Biochemist: The target is an acyl carrier protein from an unclassified Curtobacterium: MENENVPDRERVIAAITDALEETLGAPQENITEDTSLFNEIGLDSTGVFDVLMGVEASLGVEIDSEDLEMKDFSSIGTLADFLQKETEE

The starting design is a 94-residue minibinder: SDEVEELAEKVEEFLDRYPERYFERFKEELEDYEERIIEAFENGDEDAVKEIFREARKKRPGMDFLLAAVVVEKLGDPEDAERLLEIYLEELEQ

Predicted complex (target, then binder):
Amino acid sequence: MENENVPDRERVIAAITDALEETLGAPQENITEDTSLFNEIGLDSTGVFDVLMGVEASLGVEIDSEDLEMKDFSSIGTLADFLQKETEE
Amino acid sequence: SDEVEELAEKVEEFLDRYPERYFERFKEELEDYEERIIEAFENGDEDAVKEIFREARKKRPGMDFLLAAVVVEKLGDPEDAERLLEIYLEELEQ
């Protein structure tokens, strides 16, 4: 199995969703991959690193946030894309 | 206010919890913003402080919060830190 490989997308999206709920203190309802992190979910700058650290803990990885750009934080889907690339060896 | 106190607690937890390595990855980018924001802050130029936070926010997700945390730690004085965070919070709420 792919234990050392990139986590599958369902795991990554679940990690993002769990981190968002923990950071914002509220369940995230009616979310799709196209849902905007800042404009629809209401994440702000103070929560960005909490989300990243929650995802790191959930997936057991270390994210190189030096490569992170605003386009990667556009939506749940773009963040999942970034995370799958980042966890690639 | 309660909002500023909550932000200050979040900054303190961030500085305690996050690896020093994390700050080192952004060190070069932060140095320019940090110097500019401290100068503006010490000159009492709150509009300039807010503009620098906006620049950092546009550069990378969360960079403005990271900048606020680094500047708070560098200022050291609790009253200065609180005033800086009041300015940042006001800018965030715009």

Where do they meet?

Structural biologist: At a largely helical site on the target. S45 and T46 lie at one end, hydrophobic residues including V48, F49, M53, L68, M70 and F73 offer packing surfaces, and the acids D50, E56, E62, D64, E66 and D67 border them. Every structure and outcome here is a computed prediction, and no binding has been measured.

Biochemist: What does Y22R do to the binder?

Structural biologist: Y22, in helix 2, rests against the target's F49 and S65. With arginine, the design is expected to be a stronger binder and becomes the incumbent, the best so far. R22 forms salt bridges with the target's E56 and E62 and hydrogen-bonds to the I63 backbone. Nearby, the binder's F23 meets F49 and R25 reaches E66, though its L66 leaves F49. A long, positive side chain probably suits this acidic edge.

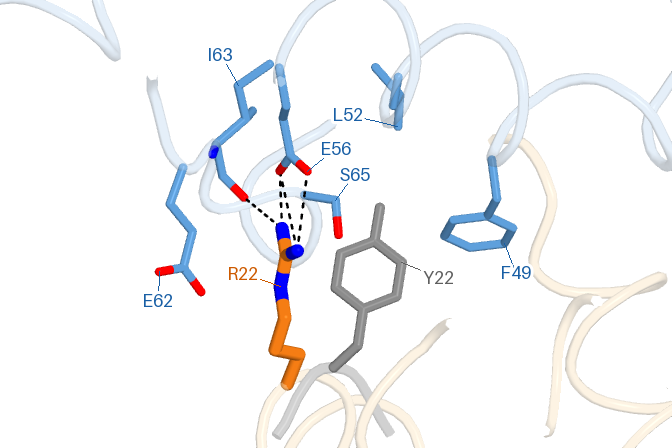
Y22R with the target's F49, E56, E62, I63 and S65, showing the old side chain in gray, the new in orange and target residues in blue. Dashes in these pictures mark polar contacts in a single prediction; a bond that most other predictions lack is treated as absent in the text.

Biochemist: And V71I+L85A?

Structural biologist: Neither V71 in helix 4 nor L85 in helix 5 has a steady hold on the target. The variant is expected to be a weaker binder. The new residues make no steady contact either, so the interface offers no explanation. The binder's own packing may suffer.

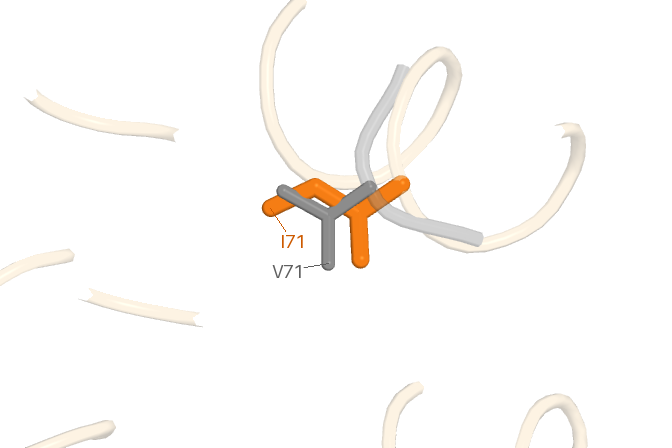
V71I, with no target residue near enough to draw.

Biochemist: What about F14K+Y88Q?

Structural biologist: F14, in helix 1, lies against the target's F49, while Y88 in helix 5 only grazes S45 and T46. We expect a much weaker binder, and no reliable placement on the target emerges. Swapping an aromatic partner of F49 for a charge could be costly, but the two edits cannot be separated.

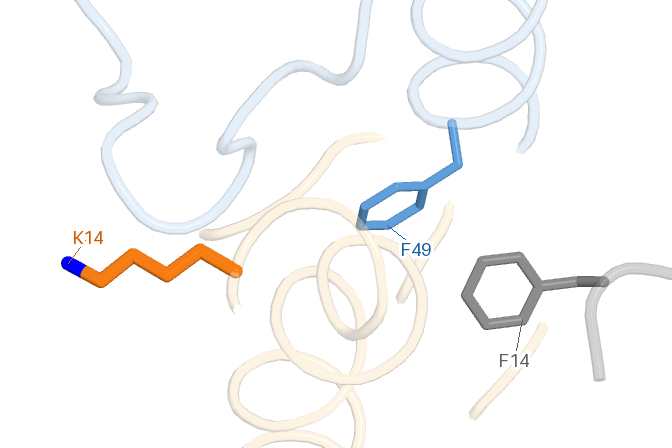
F14K by the target's F49, with the variant overlaid on the earlier design's pose.

Biochemist: How does R60K fare?

Structural biologist: R60, in a binder loop, hydrogen-bonds to the backbone of the target's E66 and L68. Predicted binding is about the same, so the incumbent stays. Lysine keeps both bonds, suggesting that either long, positive donor can serve here.

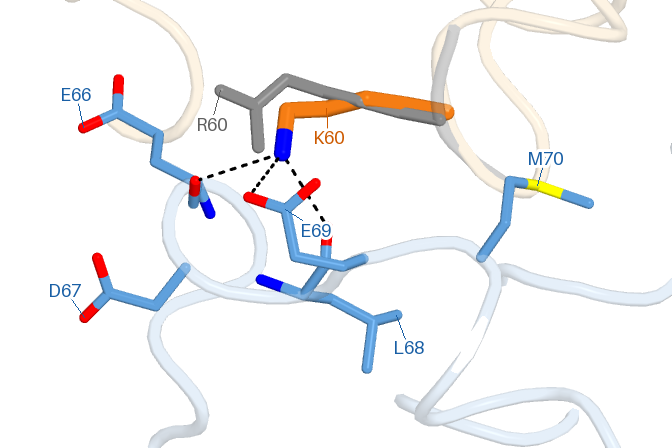
R60K beside the target's E66, D67, L68, E69 and M70.

Biochemist: Then R25K+E34S?

Structural biologist: Both are in helix 2. R25 forms salt bridges with the target's D64, E66 and D67, and also meets E66 through packing and a backbone hydrogen bond. E34 has no steady partner. The variant is expected to bind about as well as the incumbent and is not kept. K25 retains the packing and hydrogen bond but bridges only to D67, and S34 stays clear of the target. The other bridges seem dispensable.

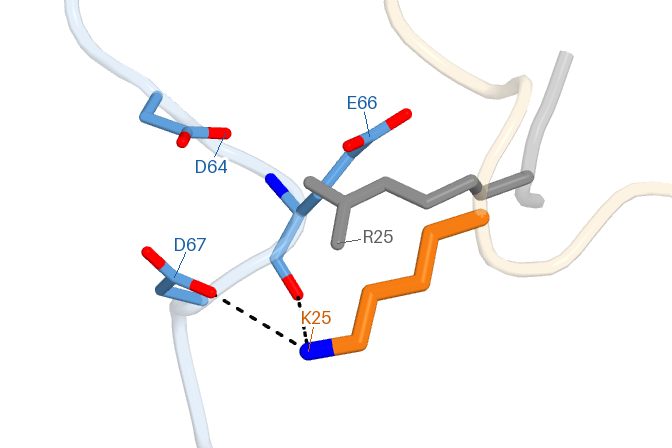
R25K near the target's D64, E66 and D67.

Biochemist: What happens with F23I+R25K?

Structural biologist: F23, also in helix 2, leans on the target's F49, and R25 has the contacts just described. This one is expected to be a stronger binder, and both edits pass into the new incumbent. I23 has no steady target contact and K25 simply packs against E66, but the binder's L66 returns to F49. Perhaps the smaller residue at 23 lets it settle there, although F23I is not seen alone and cannot take sole credit.

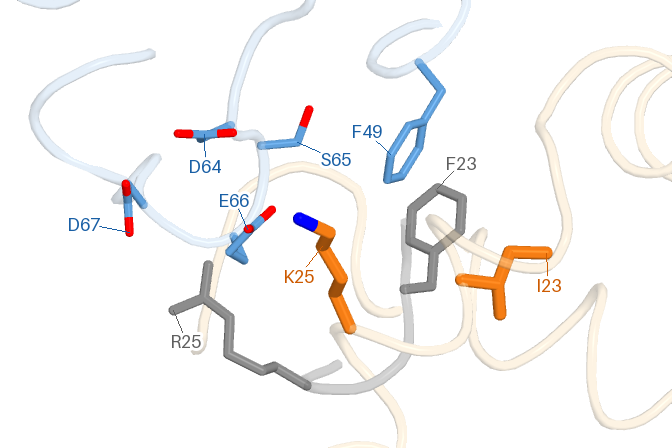
F23I+R25K with the target's F49, D64, S65, E66 and D67.

Biochemist: On that background, R60K+L66Y?

Structural biologist: R60 bonds to the backbone of the target's E66 and L68 and packs against E66. The binder's L66, in helix 4, sits on F49. A much weaker binder is expected. K60 loses the L68 bond, Y66 only brushes F49, and the binder's R17 and F26 lose their contacts with D50 and S65, respectively. Since R60K alone was neutral in the earlier incumbent, I suspect the bulky tyrosine, without proof.

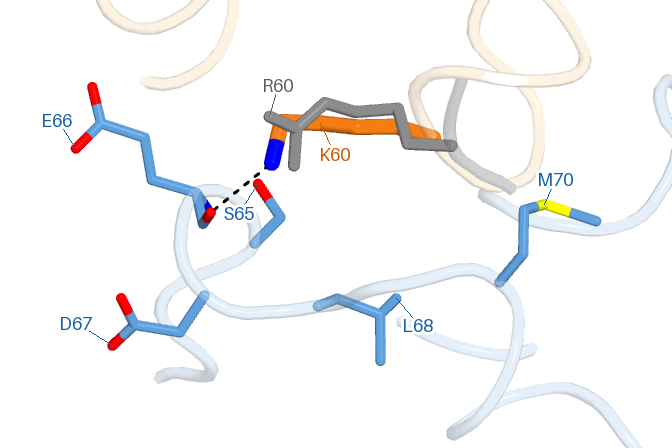
R60K among the target's S65, E66, D67, L68 and M70.

Biochemist: And Y18W+R22E?

Structural biologist: Y18, in a loop, covers the target's F49 and M53, while R22 engages E56, E62 and I63. The pair is expected to make a far weaker binder. W18 keeps only M53, and E22 lies against F49 with the salt bridges gone. The acidic edge plausibly repels glutamate, though tryptophan may also fit poorly.

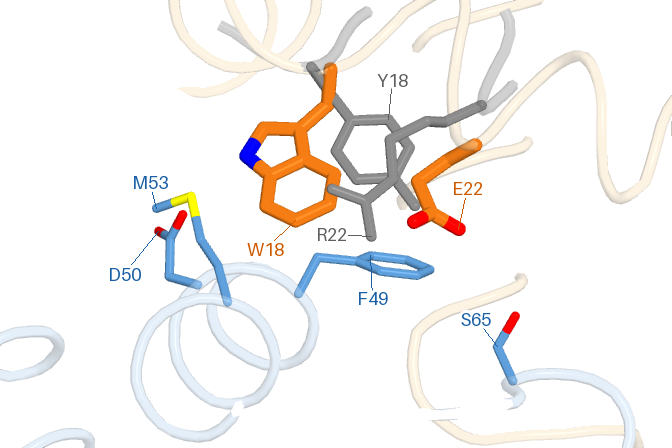
Y18W+R22E with the target's F49, D50, M53 and S65, the old binder overlaid on the new pose.

Biochemist: Where does R21A+R60D lead?

Structural biologist: R21, in helix 2, pairs with the target's E62, and R60 holds the E66 and L68 backbone. The prediction is a much weaker binder, with no dependable bound arrangement. Alanine cannot form a salt bridge, and aspartate brings negative charge to an acidic surface, so either could be responsible.

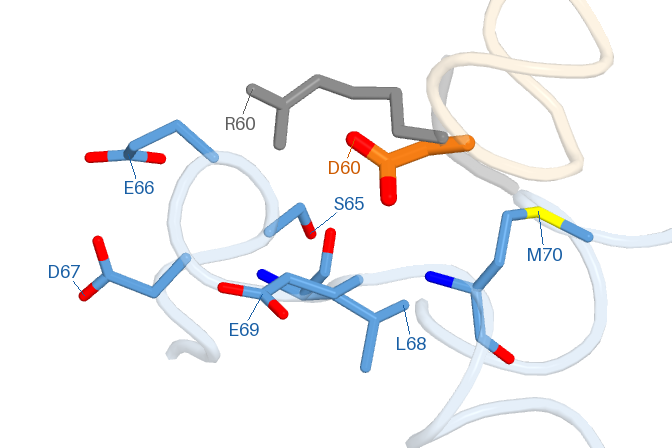
R60D near the target's S65, E66, D67 and L68, with the variant superposed on the earlier pose.

Biochemist: What about R22N by itself?

Structural biologist: R22 bridges to the target's E56 and E62 and bonds to the I63 backbone. With asparagine, the design is expected to be a far weaker binder. N22 finds no steady partner, and the binder also loses R21's bridge to E62 and R17's packing on M53. Polarity alone appears insufficient: arginine's reach and charge probably anchor this whole edge.

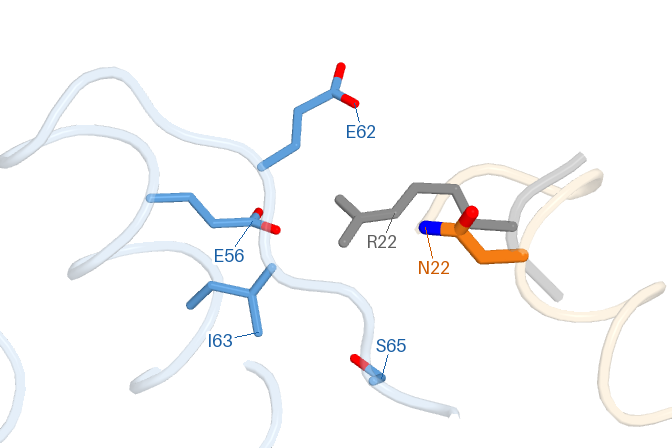
R22N with the target's E56, E62, I63 and S65.

Biochemist: And R21K+R60F?

Structural biologist: The old partners are again the target's E62 for R21, and E66 and L68 for R60. We expect a much weaker binder, whose position on the target is uncertain. Lysine preserves the charge at 21, whereas phenylalanine's side chain cannot donate hydrogen bonds. That makes R60F the likelier cause, though it is not isolated.

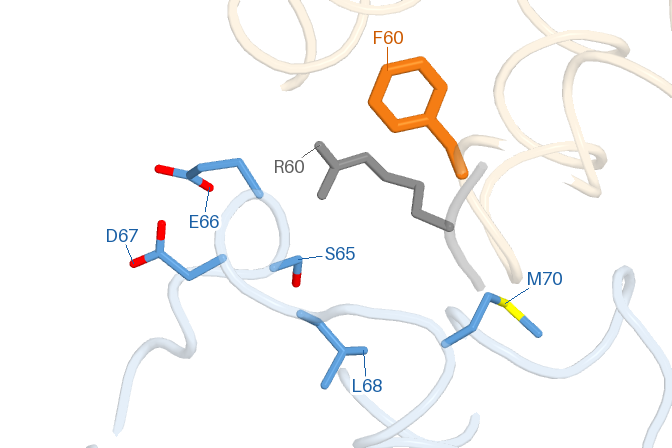
R60F by the target's S65, E66, L68 and M70, with the variant placed on the earlier pose.

Biochemist: How about R60K+P61R?

Structural biologist: Beside R60 and its backbone bonds, the binder's P61 nestles among the target's V48, L68, E69, M70 and F73. This variant is expected to be a far weaker binder, and it yields no trustworthy complex. Given the earlier tolerance of K60, P61R is the main suspect. A long, charged residue would suit that mostly hydrophobic pocket poorly, and proline may also shape the loop.

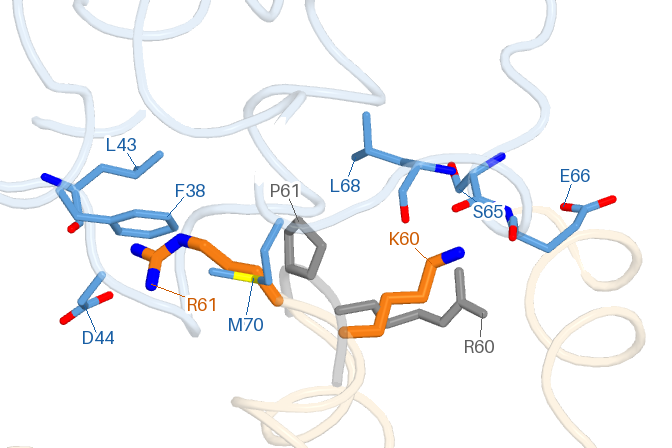
R60K+P61R with the target's F38, L43, D44, E66, L68 and M70, the variant overlaid on the earlier pose.

Biochemist: What does R60H+Y88Q give?

Structural biologist: R60 grips the target's E66 and L68 backbone, and Y88 skims S45 and T46. A much weaker binder is expected, again without a convincing docked structure. Histidine is shorter and mostly uncharged, so it may not replace arginine. But Y88Q also featured in an earlier variant with this outcome, and it could matter itself.

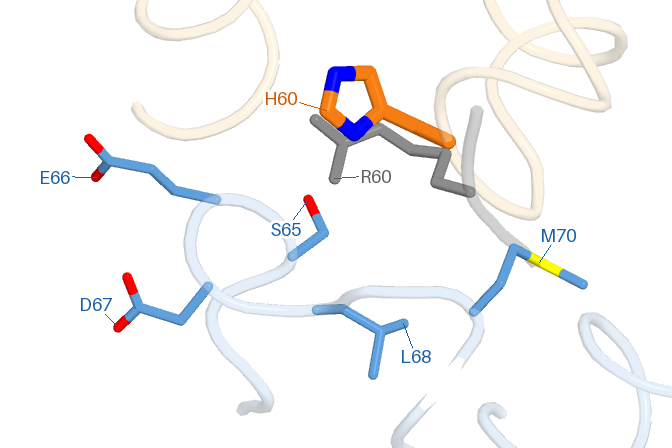
R60H next to the target's S65, E66, D67, L68 and M70.

Biochemist: And K59R?

Structural biologist: K59, in helix 3, makes only glancing contact with the target's M70. No real change in binding is expected, and the incumbent stands. Arginine is just as peripheral, so the swap probably has little to act on.

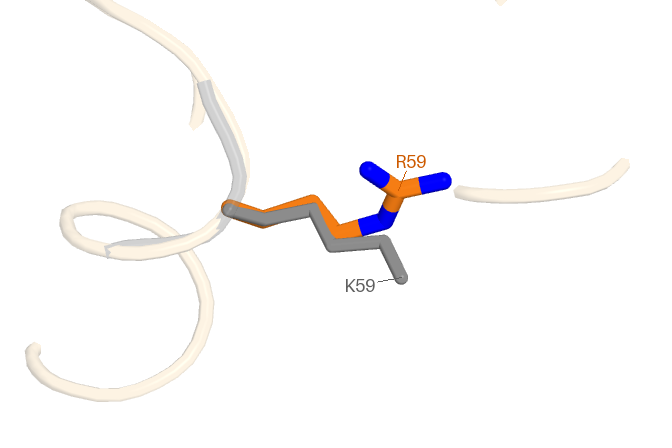
K59R, with no target residue close enough to show.

Biochemist: What about R57K?

Structural biologist: R57, in the same helix, lightly brushes the target's S45 and M70. The variant is expected to be neither a stronger nor a weaker binder, and is not kept. Lysine preserves the charge and the same faint contacts, which likely explains the tolerance.

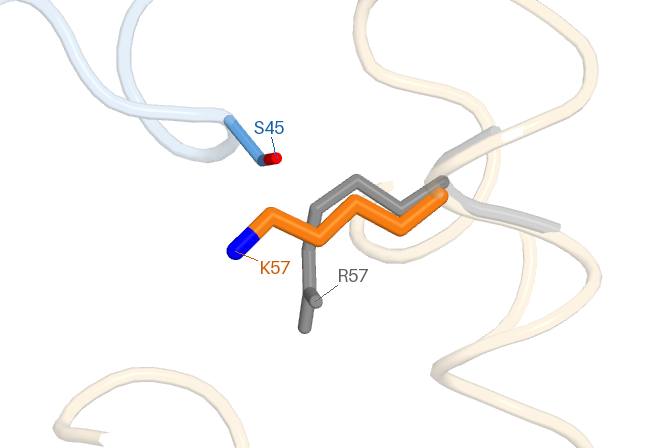
R57K near the target's S45.

Biochemist: How does L66Q fare?

Structural biologist: The binder's L66 presses against the target's F49. Glutamine there is expected to give a much weaker binder. Q66 still touches F49, but the binder's K10 loses T46 and R22 no longer packs against E62. A polar amide is probably a poor partner for the ring. Together with the tyrosine variant, this suggests a need for a nonpolar side chain of moderate size.

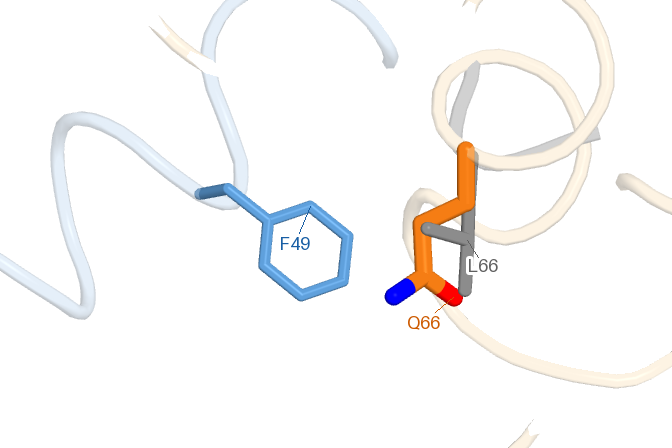
L66Q against the target's F49.

Biochemist: And R57I+F65H?

Structural biologist: R57 grazes the target's S45 and M70, and the binder's F65, in helix 4, rests on T46. The result is expected to be a far weaker binder. I57 just brushes M70 and H65 still meets T46, but packing shifts elsewhere. The binder's F14 gains T46 and K25 gains D64, while K10, R17 and R22 lose their packing on T46, M53 and E62, respectively. A more polar ring at 65 may unsettle the interface, though R57I could contribute.

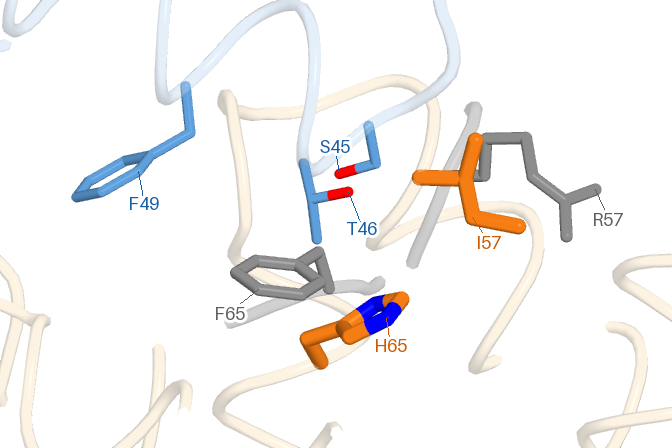
R57I+F65H with the target's S45, T46 and F49.

Biochemist: Which design comes out best overall?

Structural biologist: The incumbent carrying Y22R+F23I+R25K. It is expected to be a much stronger binder than the start, and its interface is predicted with confidence. Its sequence is: SDEVEELAEKVEEFLDRYPERRIEKFKEELEDYEERIIEAFENGDEDAVKEIFREARKKRPGMDFLLAAVVVEKLGDPEDAERLLEIYLEELEQ

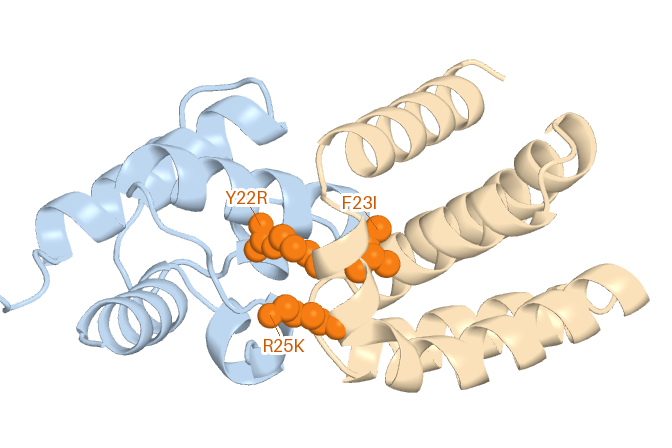
The final complex, with the target in pale blue, the binder in pale orange and side chains that differ from the start as orange spheres.

Biochemist: So what does this target want from a binder?

Structural biologist: The predictions favor a hydrophobic center with positive residues around it. The binder's F14, Y18 and L66 cover the target's F49, its F65 rests on T46, and its P61 fills the pocket by V48, L68, M70 and F73. Around these, R22 reaches the target's E56 and E62, R21 pairs with E62, R17 with D50, and R60 bonds to the E66 and L68 backbone.

Single edits give the clearest support for arginine at binder position 22 and leucine at 66. Position 60 appears to want a long, positive donor, and isoleucine at 23 with lysine at 25 is favored as a pair. Peripheral positions 57 and 59 tolerate swaps between lysine and arginine. The predictions argue against short or acidic residues at 22 and polar ones at 66. Less certainly, because the edits came in pairs, they disfavor extra bulk at 66, charge at 14 or 61, histidine at 65, and acidic or aromatic residues at 60.